Designing a nanobody against a sterol-binding protein

The surface covered by the binder is a methionine-rich patch of helix, together with a neighbouring loop and the start of the helix that follows it. It belongs to a sterol-binding protein from the Bacteroidota/Chlorobiota group, and the binder is a nanobody of 115 residues. Every structure and binding outcome here comes from computation rather than experiment.

Target sequence: MAIETLHDLFEAYQKNFVPERAEGIDATFQLHLSGEGGGDFVLRVRDGHLTIEEGVAENPTTTLRASARDWIDLSLGRANPMTLMMTGRLKVSGSIPMATKFQSMFRTG

Starting nanobody: EVQLVESGGGLVQAGESLRLSCAASGSIAGFFLLGWYRQPPGKQREGVAAINPGLDTVYAESVKGRFAISKANAKNTVYLQMNSLRPEDTAVYYCKVWLEYATYWGQGTQVTVSS

Here is the predicted structure of the unmutated complex.
């Protein structure tokens, strides 16, 4: 399955989410994704479940800002998160440890 | 709270080298990323190099092959080795650290490269 849009990506997030890797996690990730096909999304991880909704959370655990294209590339391993952070193309606020743990909650492959 | 202090800047001629140091007060042992940035005269601050705890490094394309970031594990200090300096490298250089809930910037050190 080709991942070209955020719709494709979020569908893949739901399919590849591994509840056991999120055990004990209660976190809200606010994504602000700019550019074509972007938007504001709230990803909630709680009780081994992932929900994804368009919108803005009041008190997210972690807020991540990037273009939609950079976010897709990052999620697919096509972009280096260190380079994106250094150049300001990925901005992380709130819990940085939780931001780094987010990717580990999903099957690769 | 962490304070970062850069040193090692100065006036040099094109082609010469400088080594910048960034000393931290307070612990940065739990850092997620350390970086060097620069602000050329009249321009916005731009990223130059970054290093993670695993010692992986990234560089801006304009400095790749000429600059090297490193961290001294025992000294709470990050370095930027700058070789083959050019006039366009003239800037105030800042270090930055990303910790668990906050980022911190240094106050900067001036590097001036004359032709």
């Amino acid at each position: 399955m080709a991942i070209e849009t955020l719709h494709d990506l979020f569908e893949a997030y739901q399919k590849n989410f591994v509840p056991e890797r999120a055990e004990g996690i209660d976190a809200t990730f606010q994504l602000h994704l700019s550019g074509e096909g972007g938007g504001d999304f709230v990803l909630r991880v709680r009780d081994g479940h992932l929900t994804i909704e368009e919108g803005v959370a009041e008190n997210p655990t972690t807020t991540l800002r990037a273009s939609a294209r950079d976010w897709i590339d990052l999620s697919l391993g096509r972009a280096n998160p260190m380079t994106l952070m250094m150049t300001g193309r990925l901005k992380v606020s709130g819990s940085i440890p939780m931001a780094t743990k987010f990717q580990s909650m999903f099957r690769t492959g | 709270e962490v304070q970062l202090v850069e040193s090692g800047g100065g006036l040099v001629q094109a082609g010469e080298s400088l080594r910048l140091s960034c000393a931290a007060s307070g612990s940065i042992a739990g850092f997620f990323l350390l970086g060097w940035y620069r602000q050329p005269p009249g321009k916005q601050r731009e990223g130059v190099a970054a290093i993670n705890p695993g010692l992986d490094t990234v560089y801006a394309e304009s400095v790749k092959g000429r600059f090297a970031i490193s961290k001294a594990n025992a000294k709470n200090t990050v370095y930027l080795q700058m070789n083959s300096l050019r006039p366009e490298d003239t800037a105030v250089y800042y270090c930055k650290v990303w910790l668990e809930y906050a980022t911190y910037w240094g106050q900067g050190t001036q590097v001036t490269v004359s032709s």

Residues are numbered sequentially along each chain, not by an antibody convention. In the starting model, the nanobody's L33 (CDR1), Y37 (framework), and A50, N52 and V58 (CDR2) gather around target M82, M85 and M86, with Y37 also hydrogen-bonding to the M86 backbone. W98 in CDR3 bridges target M85 and I96. The nanobody's F32, E100 and Y101 cover the target stretch from G94 to P97.

Mutations are always in the nanobody. Each step is made on, and compared with, the best design so far, called the working design.

Step 1. With L33N+V58P+Y101R, predicted binding drops sharply. The variant cannot be placed reliably on the target, so only the old contacts are known. L33 lay against target M82 and M85, V58 against M82 and M86, and Y101 against G94 and S95. Asparagine brings a polar amide to a greasy site, proline restricts the backbone, and arginine replaces a ring with a flexible, charged chain. Any of these could contribute, and the set is discarded.

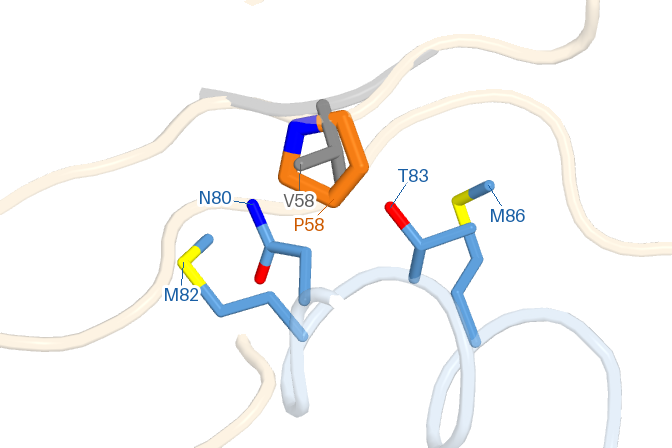
V58P near target N80, M82, T83 and M86, with the variant laid onto the earlier design's pose, the old side chain in gray, the new one in orange and target residues in blue. The close-ups each come from a single predicted structure, whose polar contacts are dashed; only those that persist from model to model count as bonds in the text.

Step 2. Judged against the working design, F32V makes little difference to predicted binding. Valine at this CDR1 position touches target I96 and P97, just as phenylalanine does. A small hydrocarbon side chain appears able to do the ring's job here, but with no clear gain F32 stays.

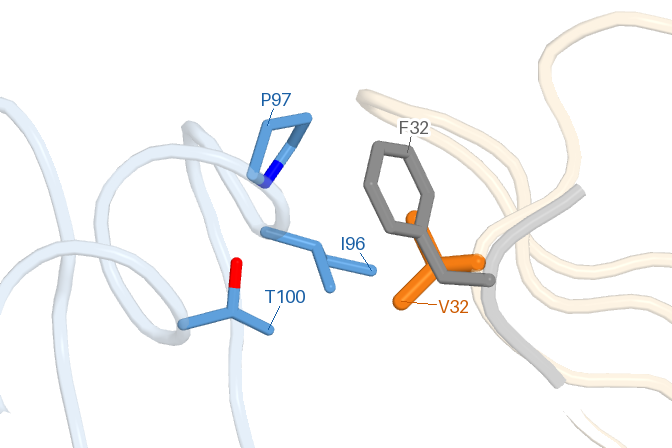
F32V beside target I96, P97 and T100.

Step 3. Carrying E100Q, the binder is expected to track the working design closely. Both residues at this CDR3 position rest against target P97 and form a backbone-to-backbone hydrogen bond with I96. Glutamine has nearly the shape of glutamate, and the bond does not use the side chain, so the negative charge seems dispensable. The mutation is not adopted.

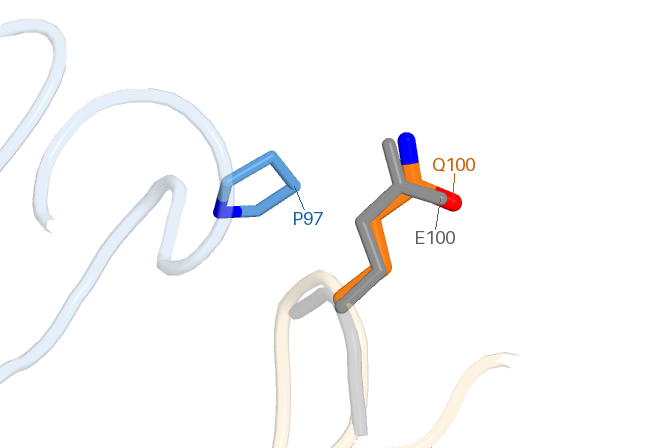
E100Q beside target P97.

Step 4. For this binder, E100I is predicted to hinder binding severely. The model gives no dependable arrangement to compare with glutamate's contacts at target I96 and P97. Isoleucine might look like a good partner for those nonpolar residues, but it branches next to the backbone and may disfavor the loop shape that the hydrogen bond requires. It may also suit a partly exposed site poorly. E100 remains.

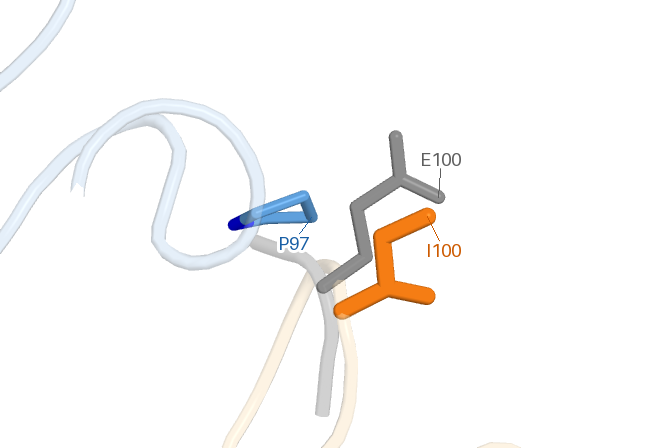
E100I beside target P97.

Step 5. Benchmarked against the working design, the E100D variant ranks higher for predicted binding. Aspartate keeps both the backbone bond to target I96 and the contact with P97, while the nanobody's F32 now also reaches target T100. The charge is unchanged, so the benefit plausibly comes from a shorter polar side chain that lets CDR3 and CDR1 settle a little differently. E100D enters the working design.

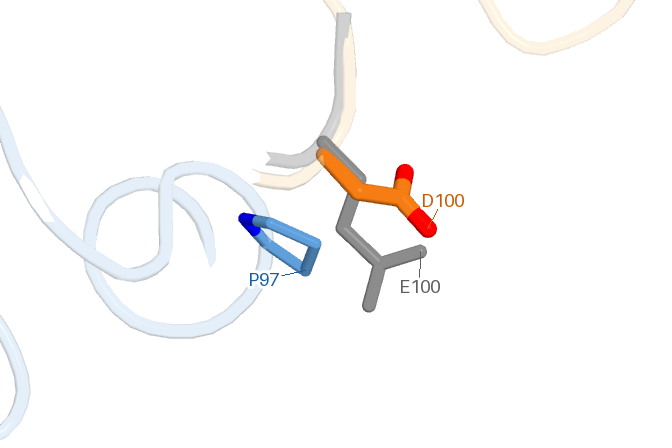
E100D beside target P97.

Step 6. With T57D+Y59F+L99I, binding falls steeply in the model, and no trustworthy complex emerges. The original residues are all peripheral: T57 and Y59 in CDR2 only graze target M82 and M86, respectively, and L99 in CDR3 grazes I96. The mutations add a charge, remove a hydroxyl and move a branch point, any of which could affect the nanobody's own shape. The faint old contacts do not explain so large a loss, and the set is rejected.

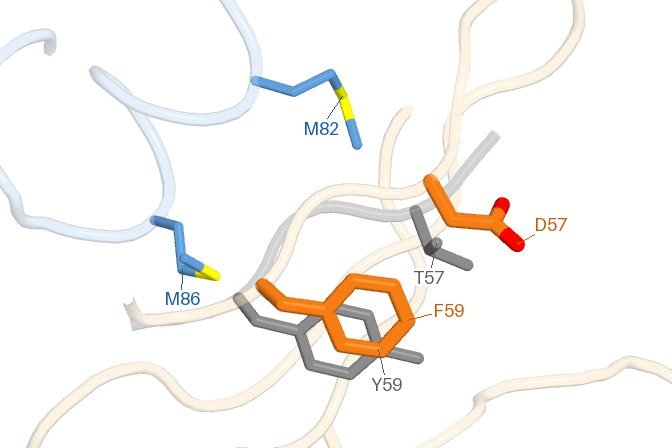
Y59F and T57D near target M82 and M86.

Step 7. Relative to the working design, I51M+T57D+V58W confers no clear change in modelled binding. In CDR2, M51 brushes target M82 as isoleucine did, and D57 loses threonine's faint contact with it. W58 keeps valine's contacts with M82 and M86, and adds packing and a hydrogen bond to target T83.

Elsewhere, the nanobody's F32 trades P97 for M85, L55 reaches M82, and W98 reaches M86. Position 58 can evidently hold a large ring in this setting, but a busier interface is not necessarily a better one. None of these mutations is kept.

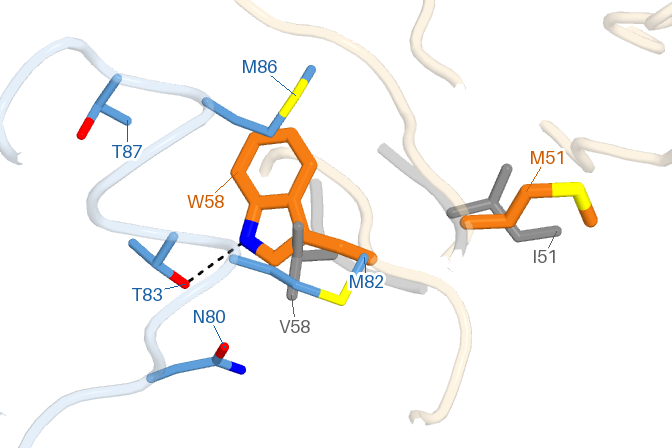
V58W and I51M with target N80, M82, T83, M86 and T87.

Step 8. With L99I alone, the binder is expected to perform about as well as the working design. Isoleucine, like leucine, only skims target I96, although the nanobody's A50 loses contact with M86 and D100 with P97. L99 stays in place. Since T57D and L99I have each now appeared without a predicted penalty, the loss in step 6 may trace to Y59F or to the combination.

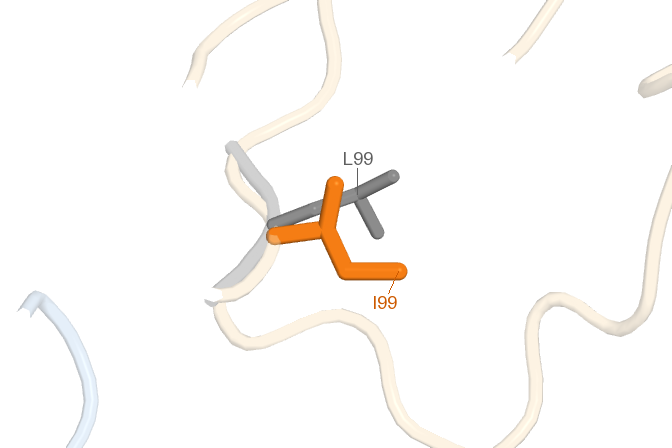
L99I, with no target residue close enough to be drawn.

Step 9. D56N is neutral for predicted binding. This CDR2 position lies at the fringe of the site, where aspartate and asparagine alike make only glancing contact with target M82. Methionine offers no charged partner, which may be why removing the charge matters so little. The working design keeps D56.

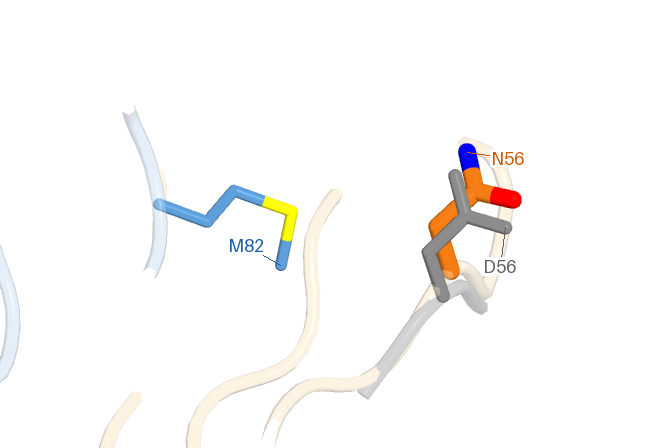
D56N near target M82.

Step 10. Set against the working design, the D56E variant ranks about equally in the computation. Glutamate retains the charge and reaches farther, yet it still only brushes target M82. Together with the previous step, this suggests that position 56 tolerates modest changes among polar residues. D56 again stays.

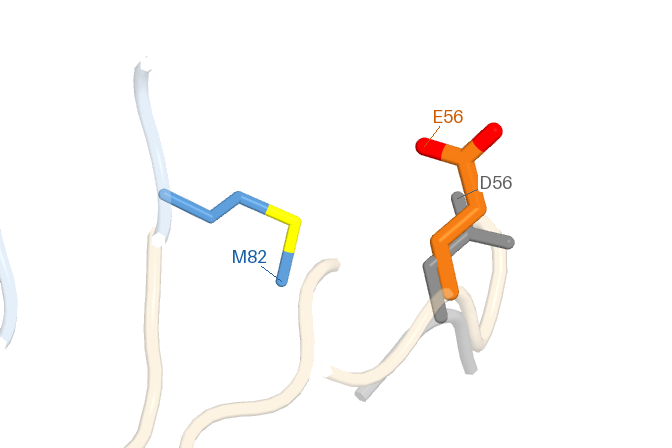
D56E near target M82.

Step 11. With L99S, predicted binding drops. Serine has the same marginal contact with target I96 as leucine, so the contacts do not account for the decline. Because isoleucine is tolerated here and serine is not, a sizeable hydrophobic side chain may help support CDR3, holding its neighbours W98 and D100 toward the target. The mutation is discarded.

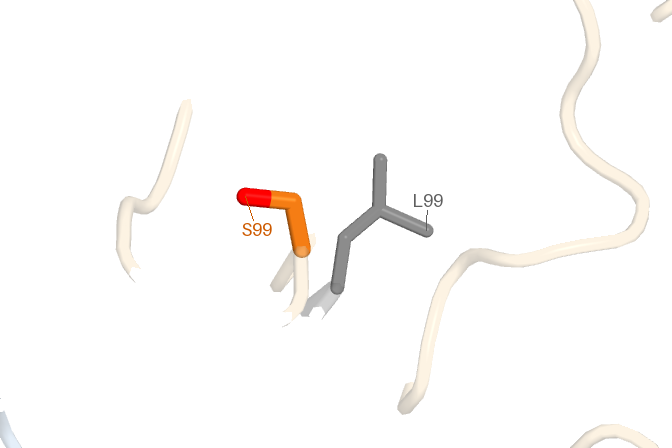
L99S, with no target residue near enough to appear.

Step 12. Judged against the working design, L33N+D100H+Y101R confers greatly diminished binding in the model. No credible docked structure is obtained. The set alters the nanobody's contacts with target M82 and M85 (through L33), I96 and P97 (through D100), and G94 and S95 (through Y101). Histidine puts a ring where a short acid has served well, and the other two mutations recur from step 1. Their effects cannot be separated here, and none is retained.

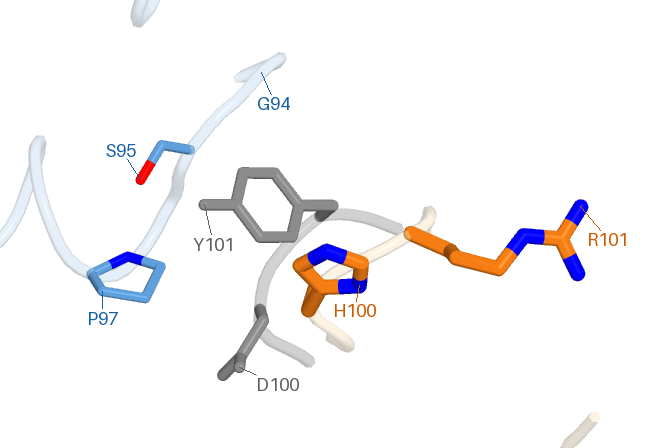
D100H and Y101R near target G94, S95 and P97, with the variant laid onto the earlier design's pose.

Step 13. With F32V, now made alongside D100, the binder is expected to outbind the working design. Valine preserves phenylalanine's contacts with target I96, P97 and T100, while the nanobody's D100 loses its contact with P97 but keeps the backbone bond to I96.

The same mutation was neutral in step 2, when position 100 held glutamate. Positions 32 and 100 therefore appear coupled, perhaps because they share the space around target I96 and P97 and two compact side chains fit it better. F32V joins the working design.

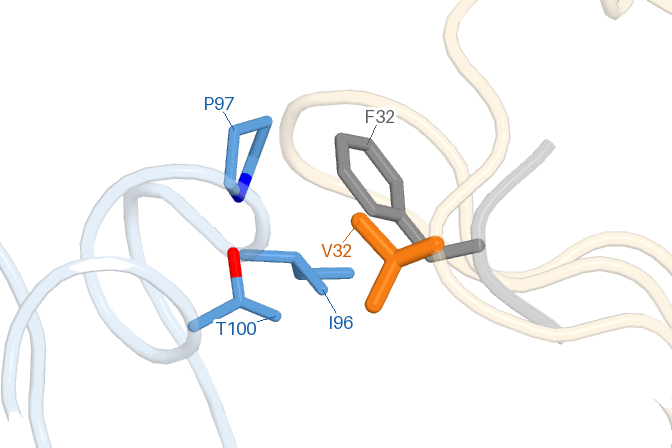
F32V with target I96, P97 and T100.

Step 14. For this binder, V32L+W98R+Y101G is predicted to hinder binding greatly. L32 still meets target I96 and P97 but loses T100. R98 stays against I96 and forms a hydrogen bond to the backbone of target V92, but gives up tryptophan's contact with M85. G101 has no side chain to replace tyrosine's contacts with G94 and S95.

The disturbance spreads: the nanobody's Y37 loses its hydrogen bond to M86, A50 no longer packs against that residue, and D100 loses its backbone bond to I96. Replacing a broad ring with a charge between hydrophobic residues is a plausible cause, though this step does not isolate it. The set is rejected.

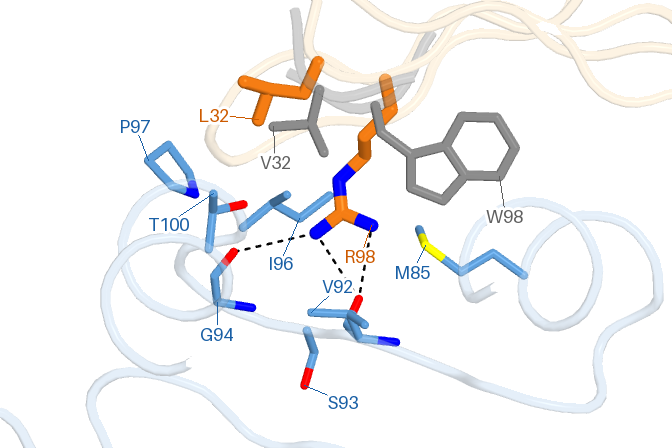
W98R and V32L with target M85, V92, S93, G94, I96, P97 and T100.

Step 15. Benchmarked against the working design, the Y101S variant ranks lower for predicted binding. Tyrosine lies against target G94 and S95, whereas serine makes only light contact with these and with I96. Glycine leaves the target's backbone exposed, and serine is probably too short to cover it. Y101 is retained.

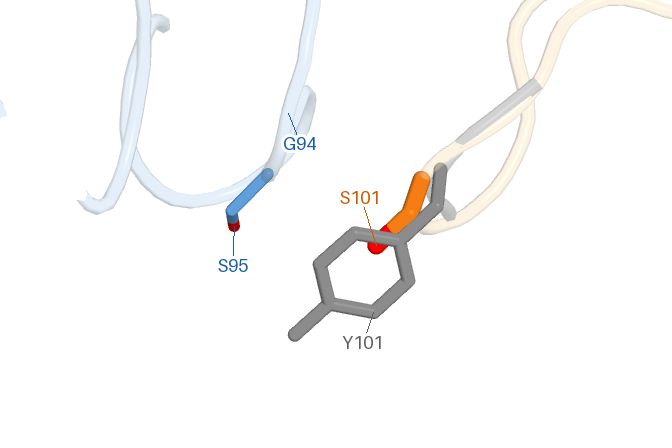
Y101S beside target G94 and S95.

Step 16. With G30N+L99I+Y101R, binding rises in the model. Position 30 in CDR1 has no consistent contact with the target before or after, and I99 skims I96 as leucine did. R101 packs against target G94 but loses tyrosine's contact with S95. Its long chain may cover the loop in a way that serine cannot, while asparagine and isoleucine could influence loop shape. The contacts do not explain the gain, and no single mutation can take the credit. All three are carried forward.

Y101R is thus compatible with a good model, which shifts suspicion for steps 1 and 12 toward their other shared mutation, L33N, although it was never tested alone.

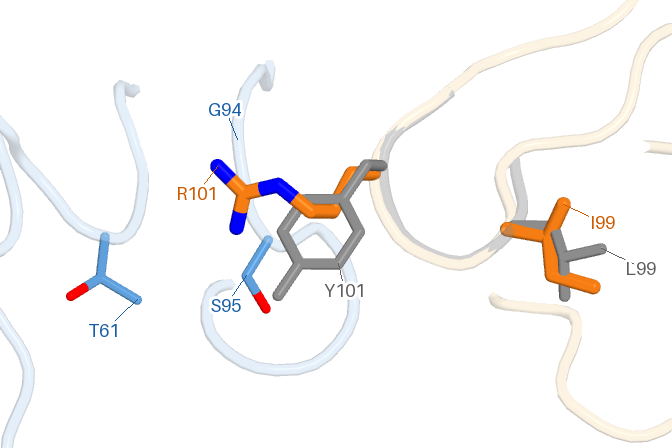
Y101R and L99I with target T61, G94 and S95.

The design from step 16 is the best overall. It carries G30N+F32V+L99I+E100D+Y101R, has a confidently modelled interface, and is predicted to bind far better than the starting nanobody.

Final nanobody: EVQLVESGGGLVQAGESLRLSCAASGSIANFVLLGWYRQPPGKQREGVAAINPGLDTVYAESVKGRFAISKANAKNTVYLQMNSLRPEDTAVYYCKVWIDRATYWGQGTQVTVSS

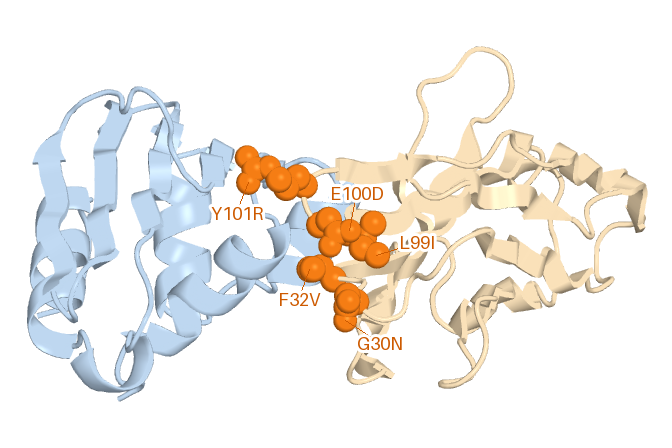
The whole final complex, with the target in pale blue, the nanobody in pale orange and side chains that differ from the start as orange spheres.

For this target, the predictions favor a largely hydrophobic cover over M82, M85, M86 and I96. The nanobody supplies it with L33, A50, V58 and W98, while N52 lies against M82 and Y37 hydrogen-bonds to the M86 backbone. Around target I96, P97 and T100, the models prefer a small hydrophobic residue at nanobody position 32, paired with a short polar aspartate at 100 whose backbone bonds to I96. Position 101 seems to need a side chain long enough to lie against target G94, such as tyrosine or arginine, and position 99 a bulky aliphatic one. Modest polar changes at position 56 make little difference.

The predictions argue against isoleucine at 100 and serine at 99 or 101. With less certainty, because these mutations were made only in combination, they also warn against polar or charged replacements for L33 and W98, proline at 58, histidine at 100, glycine at 101 and loss of the Y59 hydroxyl.